Biochemist: The target is a transcriptional repressor from Actinomycetota: MARPSHVRDAVREVIADSSRHDWSIDDLTAELAARGVAADFSSVFRALAFLEAEGAVSRVELGDGKARFEPTHGHHEHVRCESCGAVAAVPGCLLEAARPEVERQTGFSITGHSLLFTGLCSECAR

The starting design is a 76-residue minibinder: PDLEKMSFEELQQYAANMDKEEKGYSERVGQFLIKKMREMLNREEFLRMVREMVANPAKFDDGITNEQLEAVLAAQ

Structure prediction before any mutation:
């Protein structure tokens, strides 16, 4: 197996050490540099693709058009402040109760969904 | 095999294991890898990835040919 592991191991470690659910590739690159690991965008992307296939990370859509990643664990939702960009996780899957009705109405077998709330954080809502 | 359902990593591994004489499959695998990159990245990120791959071909032995990558850049 000829997989480079230094960048991959570092990305795994950063994501495992953090409670963040909004890592961009650039954020990860900067954090790796802060830990003394030099990596370019493509090396970080490949590490994330590997970790995603392994089930260790998941992609997240946060409404800003960037590729974003979080550790894989029980499904949860996100809310993003439209003013400052702050992101919070909402525990649990709010759409699970709706799945049977969507399947009934469409005839599809649902394999996933994406849900992002947007609004204003407490600081920006004043 | 159902290339549409493979992850990026699976496609890379599939390409690495292909018979050298299956050029049609190799080109097809490269097309799906590029498609997956477009799906996973926004336009700016995708082009950044492609430019890095063209600049460092030895680093990215993953079933996308340099000709395919250059064609992506030329279409911009």
């Amino acid at each position: 197996m000829a997989r480079p592991s230094h960048v991959r191991d570092a990305v795994r470690e950063v994501i495992a050490d953090s409670s963040r659910h909004d890592w961009s590739i650039d954020d990860l690159t900067a954090e790796l540099a802060a830990r003394g690991v030099a990596a370019d965008f493509s090396s970080v992307f490949r590490a994330l693709a590997f970790l995603e296939a392994e089930g260790a990370v998941s992609r997240v859509e946060l409404g800003d058009g960037k590729a974003r990643f979080e550790p894989t664990h029980g499904h949860h939702e996100h809310v993003r402040c439209e003013s400052c960009g702050a992101v919070a996780a909402v525990p649990g899957c709010l759409l699970e109760a709706a799945r049977p009705e969507v399947e009934r109405q469409t005839g599809f077998s649902i394999t996933g969904h994406s849900l992002l709330f947007t609004g204003l954080c407490s600081e920006c809502a004043r | 095999p159902d290339l549409e359902k493979m992850s990026f990593e699976e496609l890379q591994q599939y390409a690495a294991n292909m018979d050298k004489e299956e050029k049609g499959y190799s080109e097809r695998v490269g097309q799906f890898l590029i498609k997956k990159m477009r799906e996973m990245l926004n336009r700016e990120e995708f082009l950044r990835m492609v430019r890095e791959m063209v600049a460092n071909p030895a680093k990215f032995d993953d079933g996308i040919t340099n000709e395919q990558l250059e064609a992506v850049l030329a279409a911009q």

Where do they meet?

Structural biologist: On a mostly helical surface. The binder's F8, M37, M40, L41 and M49 surround the target's F45, with the target's F41 alongside. Around that hydrophobic center, binder R48, K59 and D62 form salt bridges with target D26, D40 and R46. Every structure and outcome here is computed, and none has been confirmed by experiment.

Biochemist: What do Q12W and M49N do?

Structural biologist: They are computed to be unfavorable, and the mutant has no reliable pose. Q12 only grazes target R46, whereas M49 lies against target F41, S42 and F45. A polar asparagine probably suits that aromatic patch poorly, though the tryptophan may contribute.

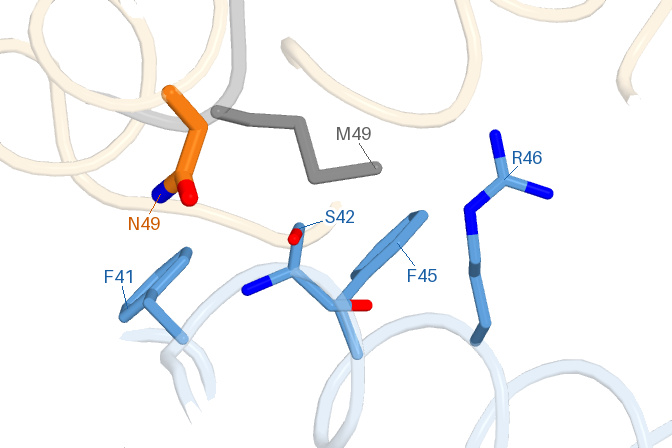
M49N is overlaid on the parent's pose near target F41, S42 and F45, with the old side chain gray, the new orange and target residues blue. Only one of the repeated predictions is pictured each time, with dashes for its possible hydrogen bonds; only those that persist from model to model count as bonds in the text.

Biochemist: And Q12A, M40Y and N42S?

Structural biologist: That mutant is computed to be neutral, so the parent stays. Y40 reaches beyond target F45 to F69 and hydrogen-bonds to target E52, but S42 loses the asparagine's bond to the backbone of target G65. Gain and loss may cancel.

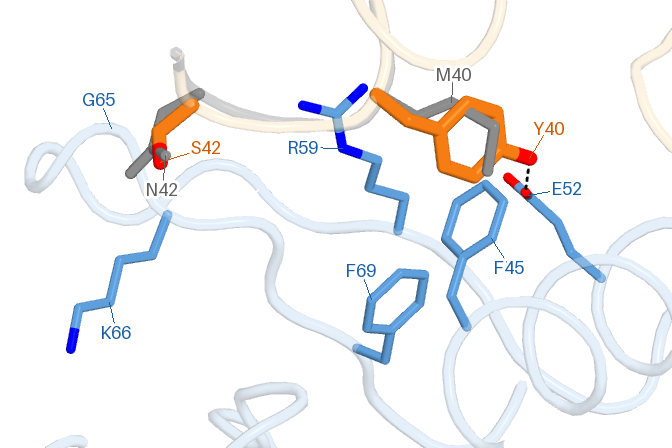
M40Y and N42S appear with target F45, E52, G65 and F69.

Biochemist: What about Q12E, E39D and M53W?

Structural biologist: The computed result is essentially unchanged. E12 gains a salt bridge to target R46, which W53 merely brushes, and D39 keeps the backbone bond to target R59. Meanwhile, binder E52 loses a hydrogen bond to target S42.

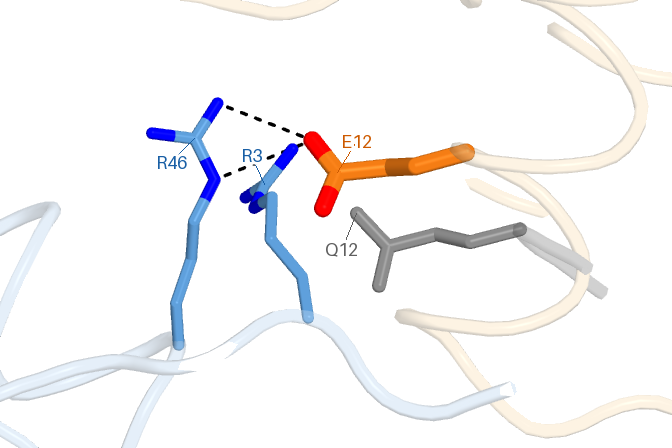
Q12E is shown with target R3 and R46.

Biochemist: How do F8Y and M40Y fare?

Structural biologist: The pair is computed to be favorable and becomes the parent. Y8 keeps the phenylalanine's contacts with target F45 and A49. Where methionine meets only target F45, Y40 also covers E52, R59 and F69 and hydrogen-bonds to that glutamate. Broader coverage plausibly helps, but M40Y also appears in a neutral mutant, so it cannot take sole credit.

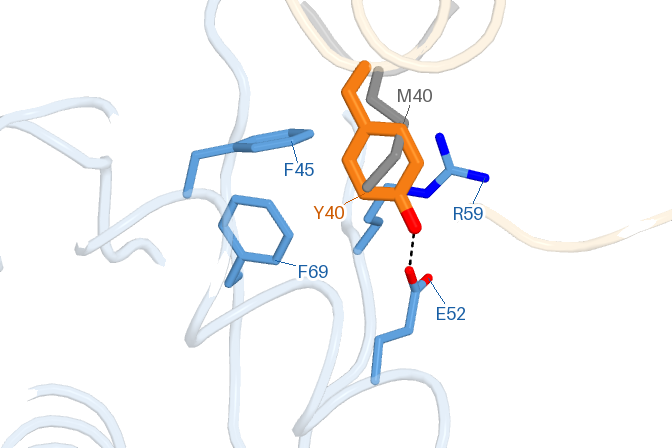
M40Y appears with target F45, E52, R59 and F69.

Biochemist: What happens with K59A and Q68D?

Structural biologist: They are computed to be unfavorable. Alanine gives up the salt bridge to target D40, while position 68 makes no stable contact before or after. The lost charge pair is the likelier cause.

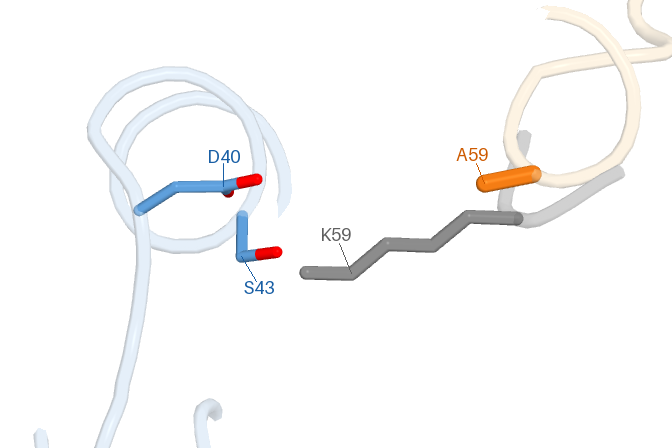
K59A is shown with target D40 and S43.

Biochemist: And E45F, E52L and K59Q?

Structural biologist: This set is computed to be strongly unfavorable, with no dependable pose. In the parent, E45 bonds to the backbone of target A67, E52 to that of target F41 and S42, and K59 pairs with target D40. Phenylalanine and leucine side chains cannot make such bonds, and glutamine lacks the charge, which may explain the drop.

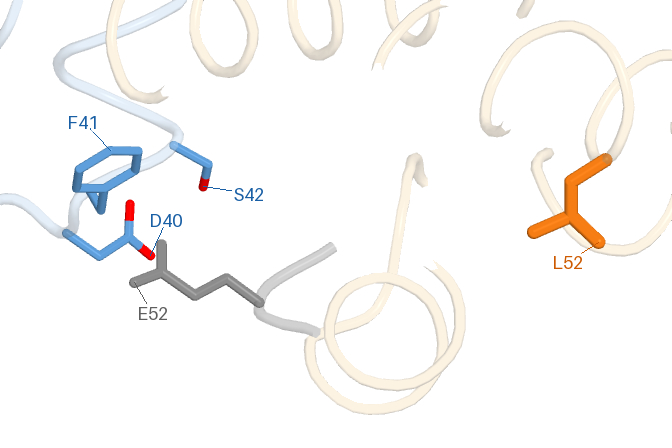
E52L is overlaid on the parent's pose by target D40, F41 and S42.

Biochemist: What about Y8F with R48P?

Structural biologist: The mutant is computed to be strongly unfavorable and cannot be placed with confidence. Y8F restores the starting residue beside target F45 and A49. Proline is more suspect, since it removes an arginine that pairs with target D26 and rests on F41, and it may distort binder helix 3.

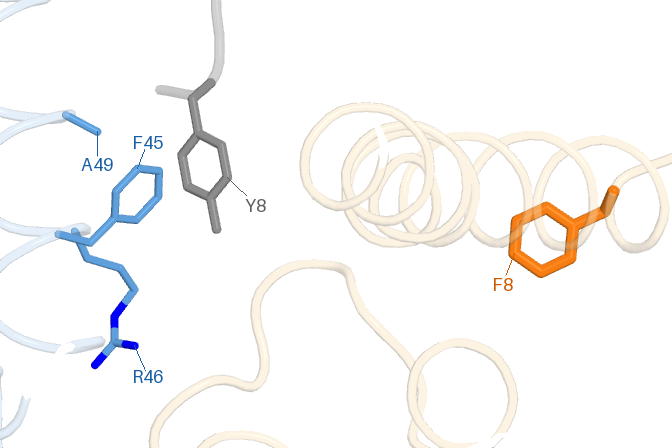
Y8F is overlaid on the parent's pose by target F45, R46 and A49.

Biochemist: How about N42S, R48E and F60D?

Structural biologist: Together they are computed to be unfavorable. Serine drops the bond to target G65, and E48 puts a negative charge beside target D26. D60 gains a salt bridge to target R46 but sacrifices the ring's packing against S42 and R46, and the new pair apparently cannot cover the losses.

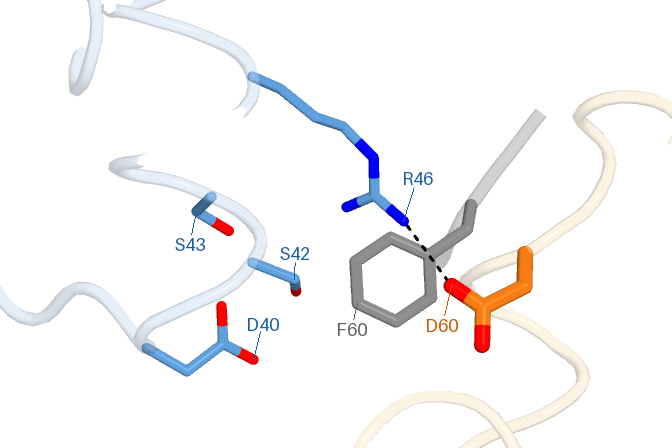
F60D appears with target D40, S42, S43 and R46.

Biochemist: And Y8Q with N42F?

Structural biologist: Those are computed to be strongly unfavorable, leaving the pose uncertain. One removes a ring from target F45 and A49, the other an amide bonded to target G65. Either loss could matter.

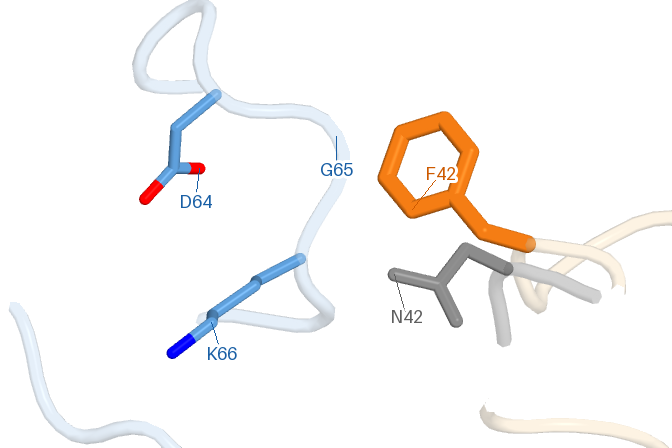
N42F is overlaid on the parent's pose by target D64, G65 and K66.

Biochemist: What do Y8S and L41F do?

Structural biologist: They are computed to be unfavorable, and the binder shifts. Serine lets go of target F45 and A49, while the new phenylalanine adds target I25 to leucine's contacts with F41 and F45. Binder F32 replaces E9 against target F50 and A53, and N42 loses its bond to target G65.

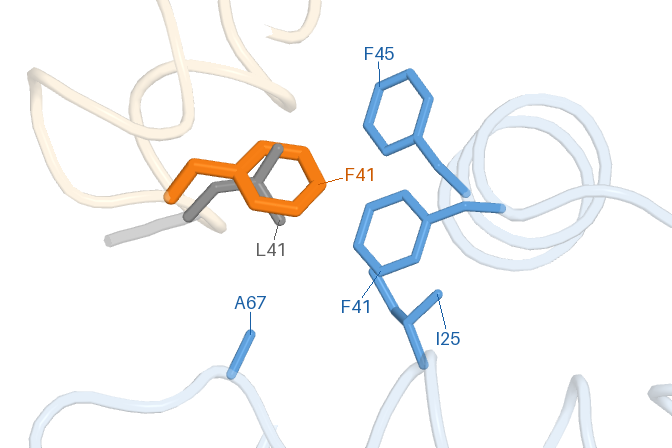
L41F is shown with target I25, F41, F45 and A67.

Biochemist: What about Y8F and E45Q?

Structural biologist: The pair is computed to be strongly unfavorable, without a trustworthy pose. It removes a hydroxyl at position 8 and the charge from a residue touching target F41 and A67. The contacts do not explain so large an effect.

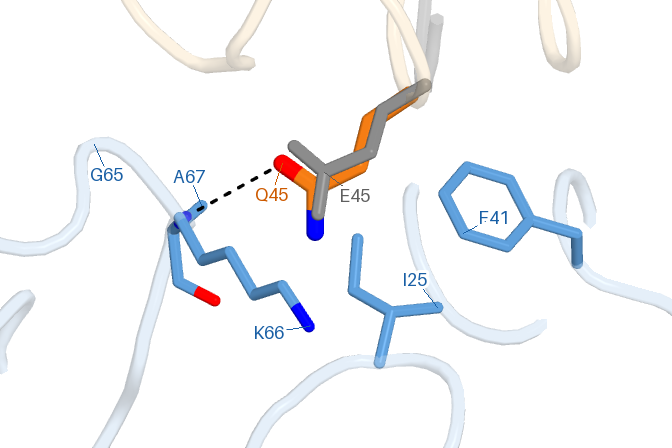
E45Q appears with target F41, K66 and A67.

Biochemist: And E22R, Q68D and L69W?

Structural biologist: This mutant is computed to be strongly favorable and is the new parent. None of these positions has a stable contact beforehand, but the pose shifts and helix 4 engages, with W69 against target A49 and F50, and D68 against F50. R22 stays off the interface.

Binder I64 now meets target R8 and F50, and K36 pairs with target E52, while Y8 leaves target F45 and A49. The broad tryptophan ring may anchor the new arrangement, though no mutant isolates it.

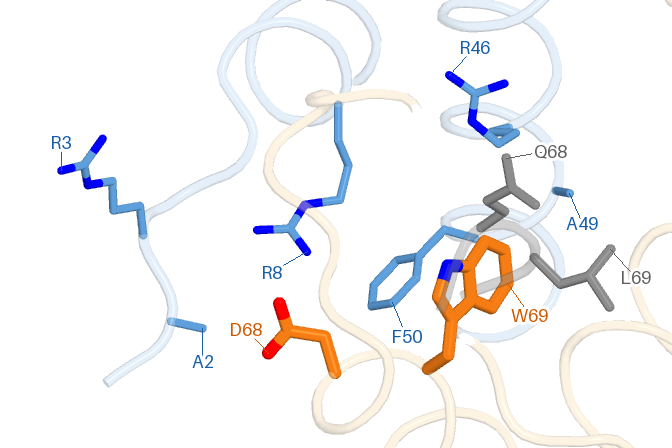
Q68D and L69W appear near target R8, A49 and F50, with the old binder overlaid on the new pose.

Biochemist: How do R48M, D62N and D68A fare?

Structural biologist: They are computed to be strongly unfavorable, and no clear pose emerges. The edits remove the charges that pair with target D26 and R46 and trim a side chain touching target F50. Lost charge complementarity is a reasonable guess.

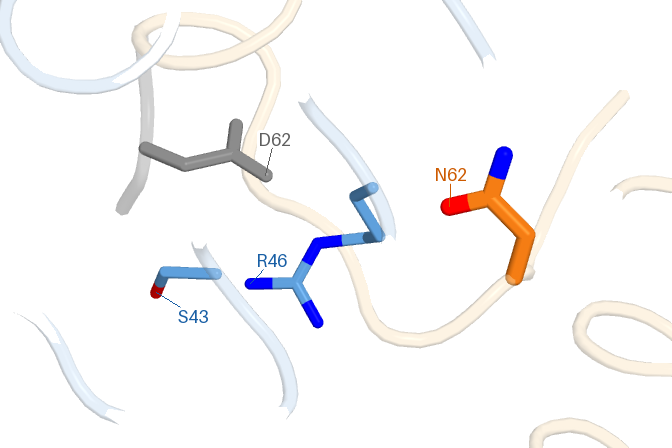
D62N is overlaid on the parent's pose by target S43 and R46.

Biochemist: What about G30A, F46L and K59A?

Structural biologist: The combination is computed to be favorable, and all three carry forward. Binder positions 30 and 46 have no lasting target contact either way. K59 has already lost its salt bridge in this parent, and A59 sits against target D40, its backbone bonding to D40, S42, S43 and R46. Binder N56 also gains a bond to D40. Unlike before, alanine sacrifices no charge pair, and it may let the loop settle closer.

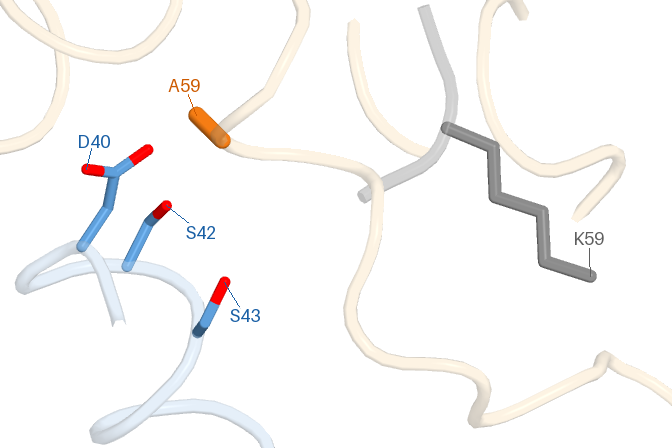
K59A appears near target D40, S42 and S43, with the old binder overlaid on the new pose.

Biochemist: And E39T with I64L?

Structural biologist: They are computed to be neutral. Threonine removes a negative charge near target E52 and touches R59, while leucine keeps target R8, R46 and F50 and adds S5. Losses elsewhere, including binder E45's salt bridge to target K66, may offset that.

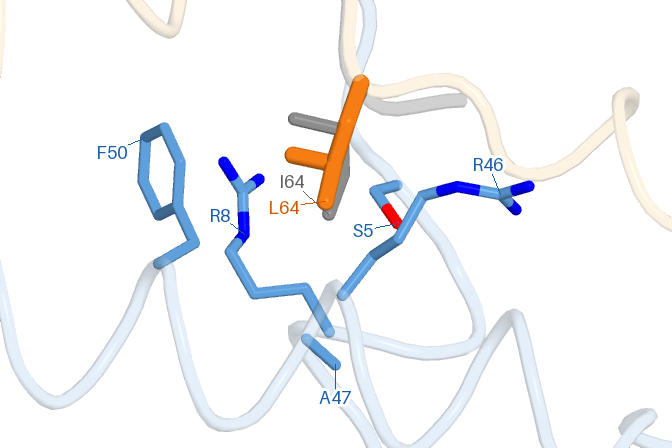
I64L is shown with target S5, R8, R46 and F50.

Biochemist: What do K36R, E39V and V72L do?

Structural biologist: They make no appreciable computed difference. R36 preserves the salt bridge to target E52, and L72 covers target F50, A53 and E54 as valine does. V39 trades the like charge for contact with target R59, again without evident benefit.

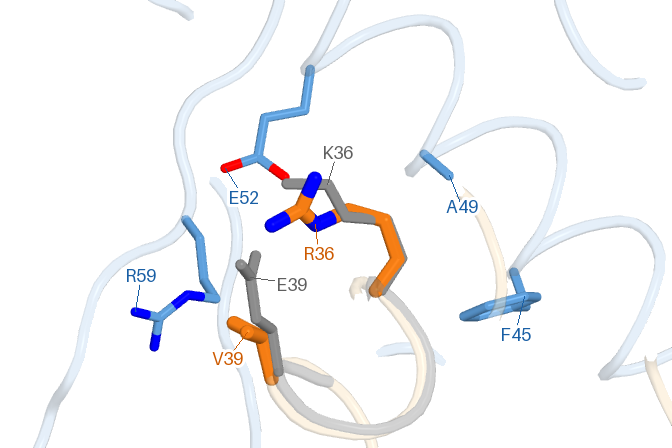
K36R and E39V appear with target F45, A49, E52 and R59.

Biochemist: How about Y40F, L41M and E52N?

Structural biologist: This mutant is computed to be neutral too. F40 keeps tyrosine's packing without its hydrogen bonds, suggesting that the ring matters more than the hydroxyl. M41 still covers target F41 and F45. N52 gives up bonds to target F41 and S42 but replaces a likely repulsion from D40 with a hydrogen bond.

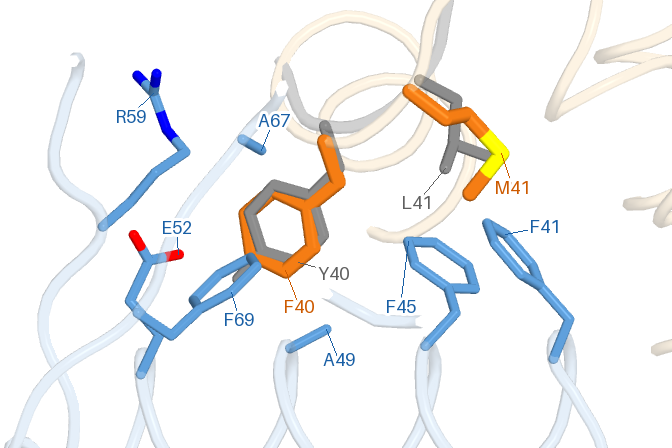
Y40F and L41M are shown with target F41, F45, E52 and F69.

Biochemist: And F32M, I64V and D68P?

Structural biologist: These are computed to be strongly unfavorable. The pose shifts and all three positions disengage: 32 from target A53, 64 from target R8, R46 and F50, and 68 from R8 and F50. Smaller side chains and a proline in helix 4 may together loosen that flank.

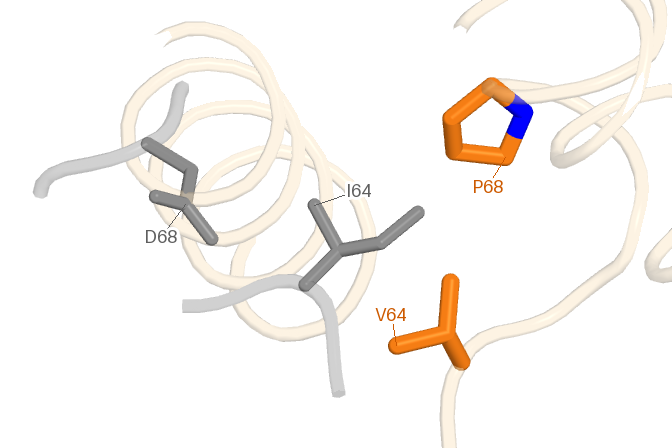
I64V and D68P appear with the old binder overlaid on the new pose and no target residue near enough to draw.

Biochemist: Which design is best overall?

Structural biologist: The one carrying F8Y, E22R, G30A, M40Y, F46L, K59A, Q68D and L69W, computed to be far more favorable than the start: PDLEKMSYEELQQYAANMDKERKGYSERVAQFLIKKMREYLNREELLRMVREMVANPAAFDDGITNEDWEAVLAAQ

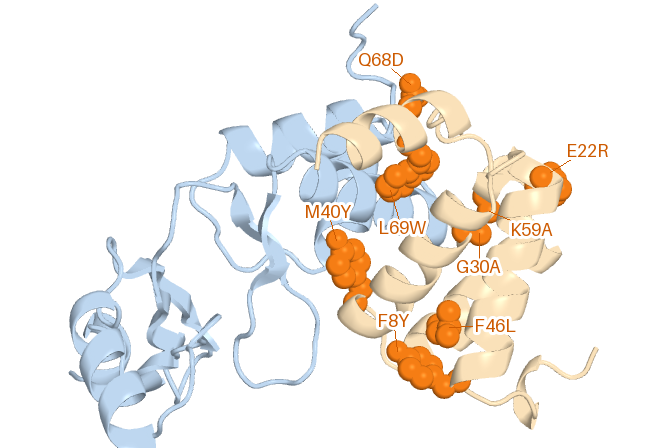
The whole complex shows the target in pale blue, the binder in pale orange and the changed side chains as orange spheres.

Biochemist: What does this target want from a binder?

Structural biologist: The predictions favor covering two hydrophobic patches. Around target F41 and F45, they favor an aromatic ring at binder position 40, leucine or methionine at 41, and methionine at 49. Around target F50, they favor W69 with aliphatic side chains at 64 and 72.

At the rim, the preferred design sets positive residues at binder 36 and 48 against target E52 and D26, and aspartates at 62 and 68 against target R46 and R8. Near target D40, it keeps a hydrogen-bonding side chain at binder 52 and, in the shifted pose, a small one at 59.

The predictions disfavor mutants that put prolines in interface helices, small polar residues against the aromatic center, or neutral or reversed charges in place of those salt bridges. Since the edits come in groups, each single-position preference remains an inference.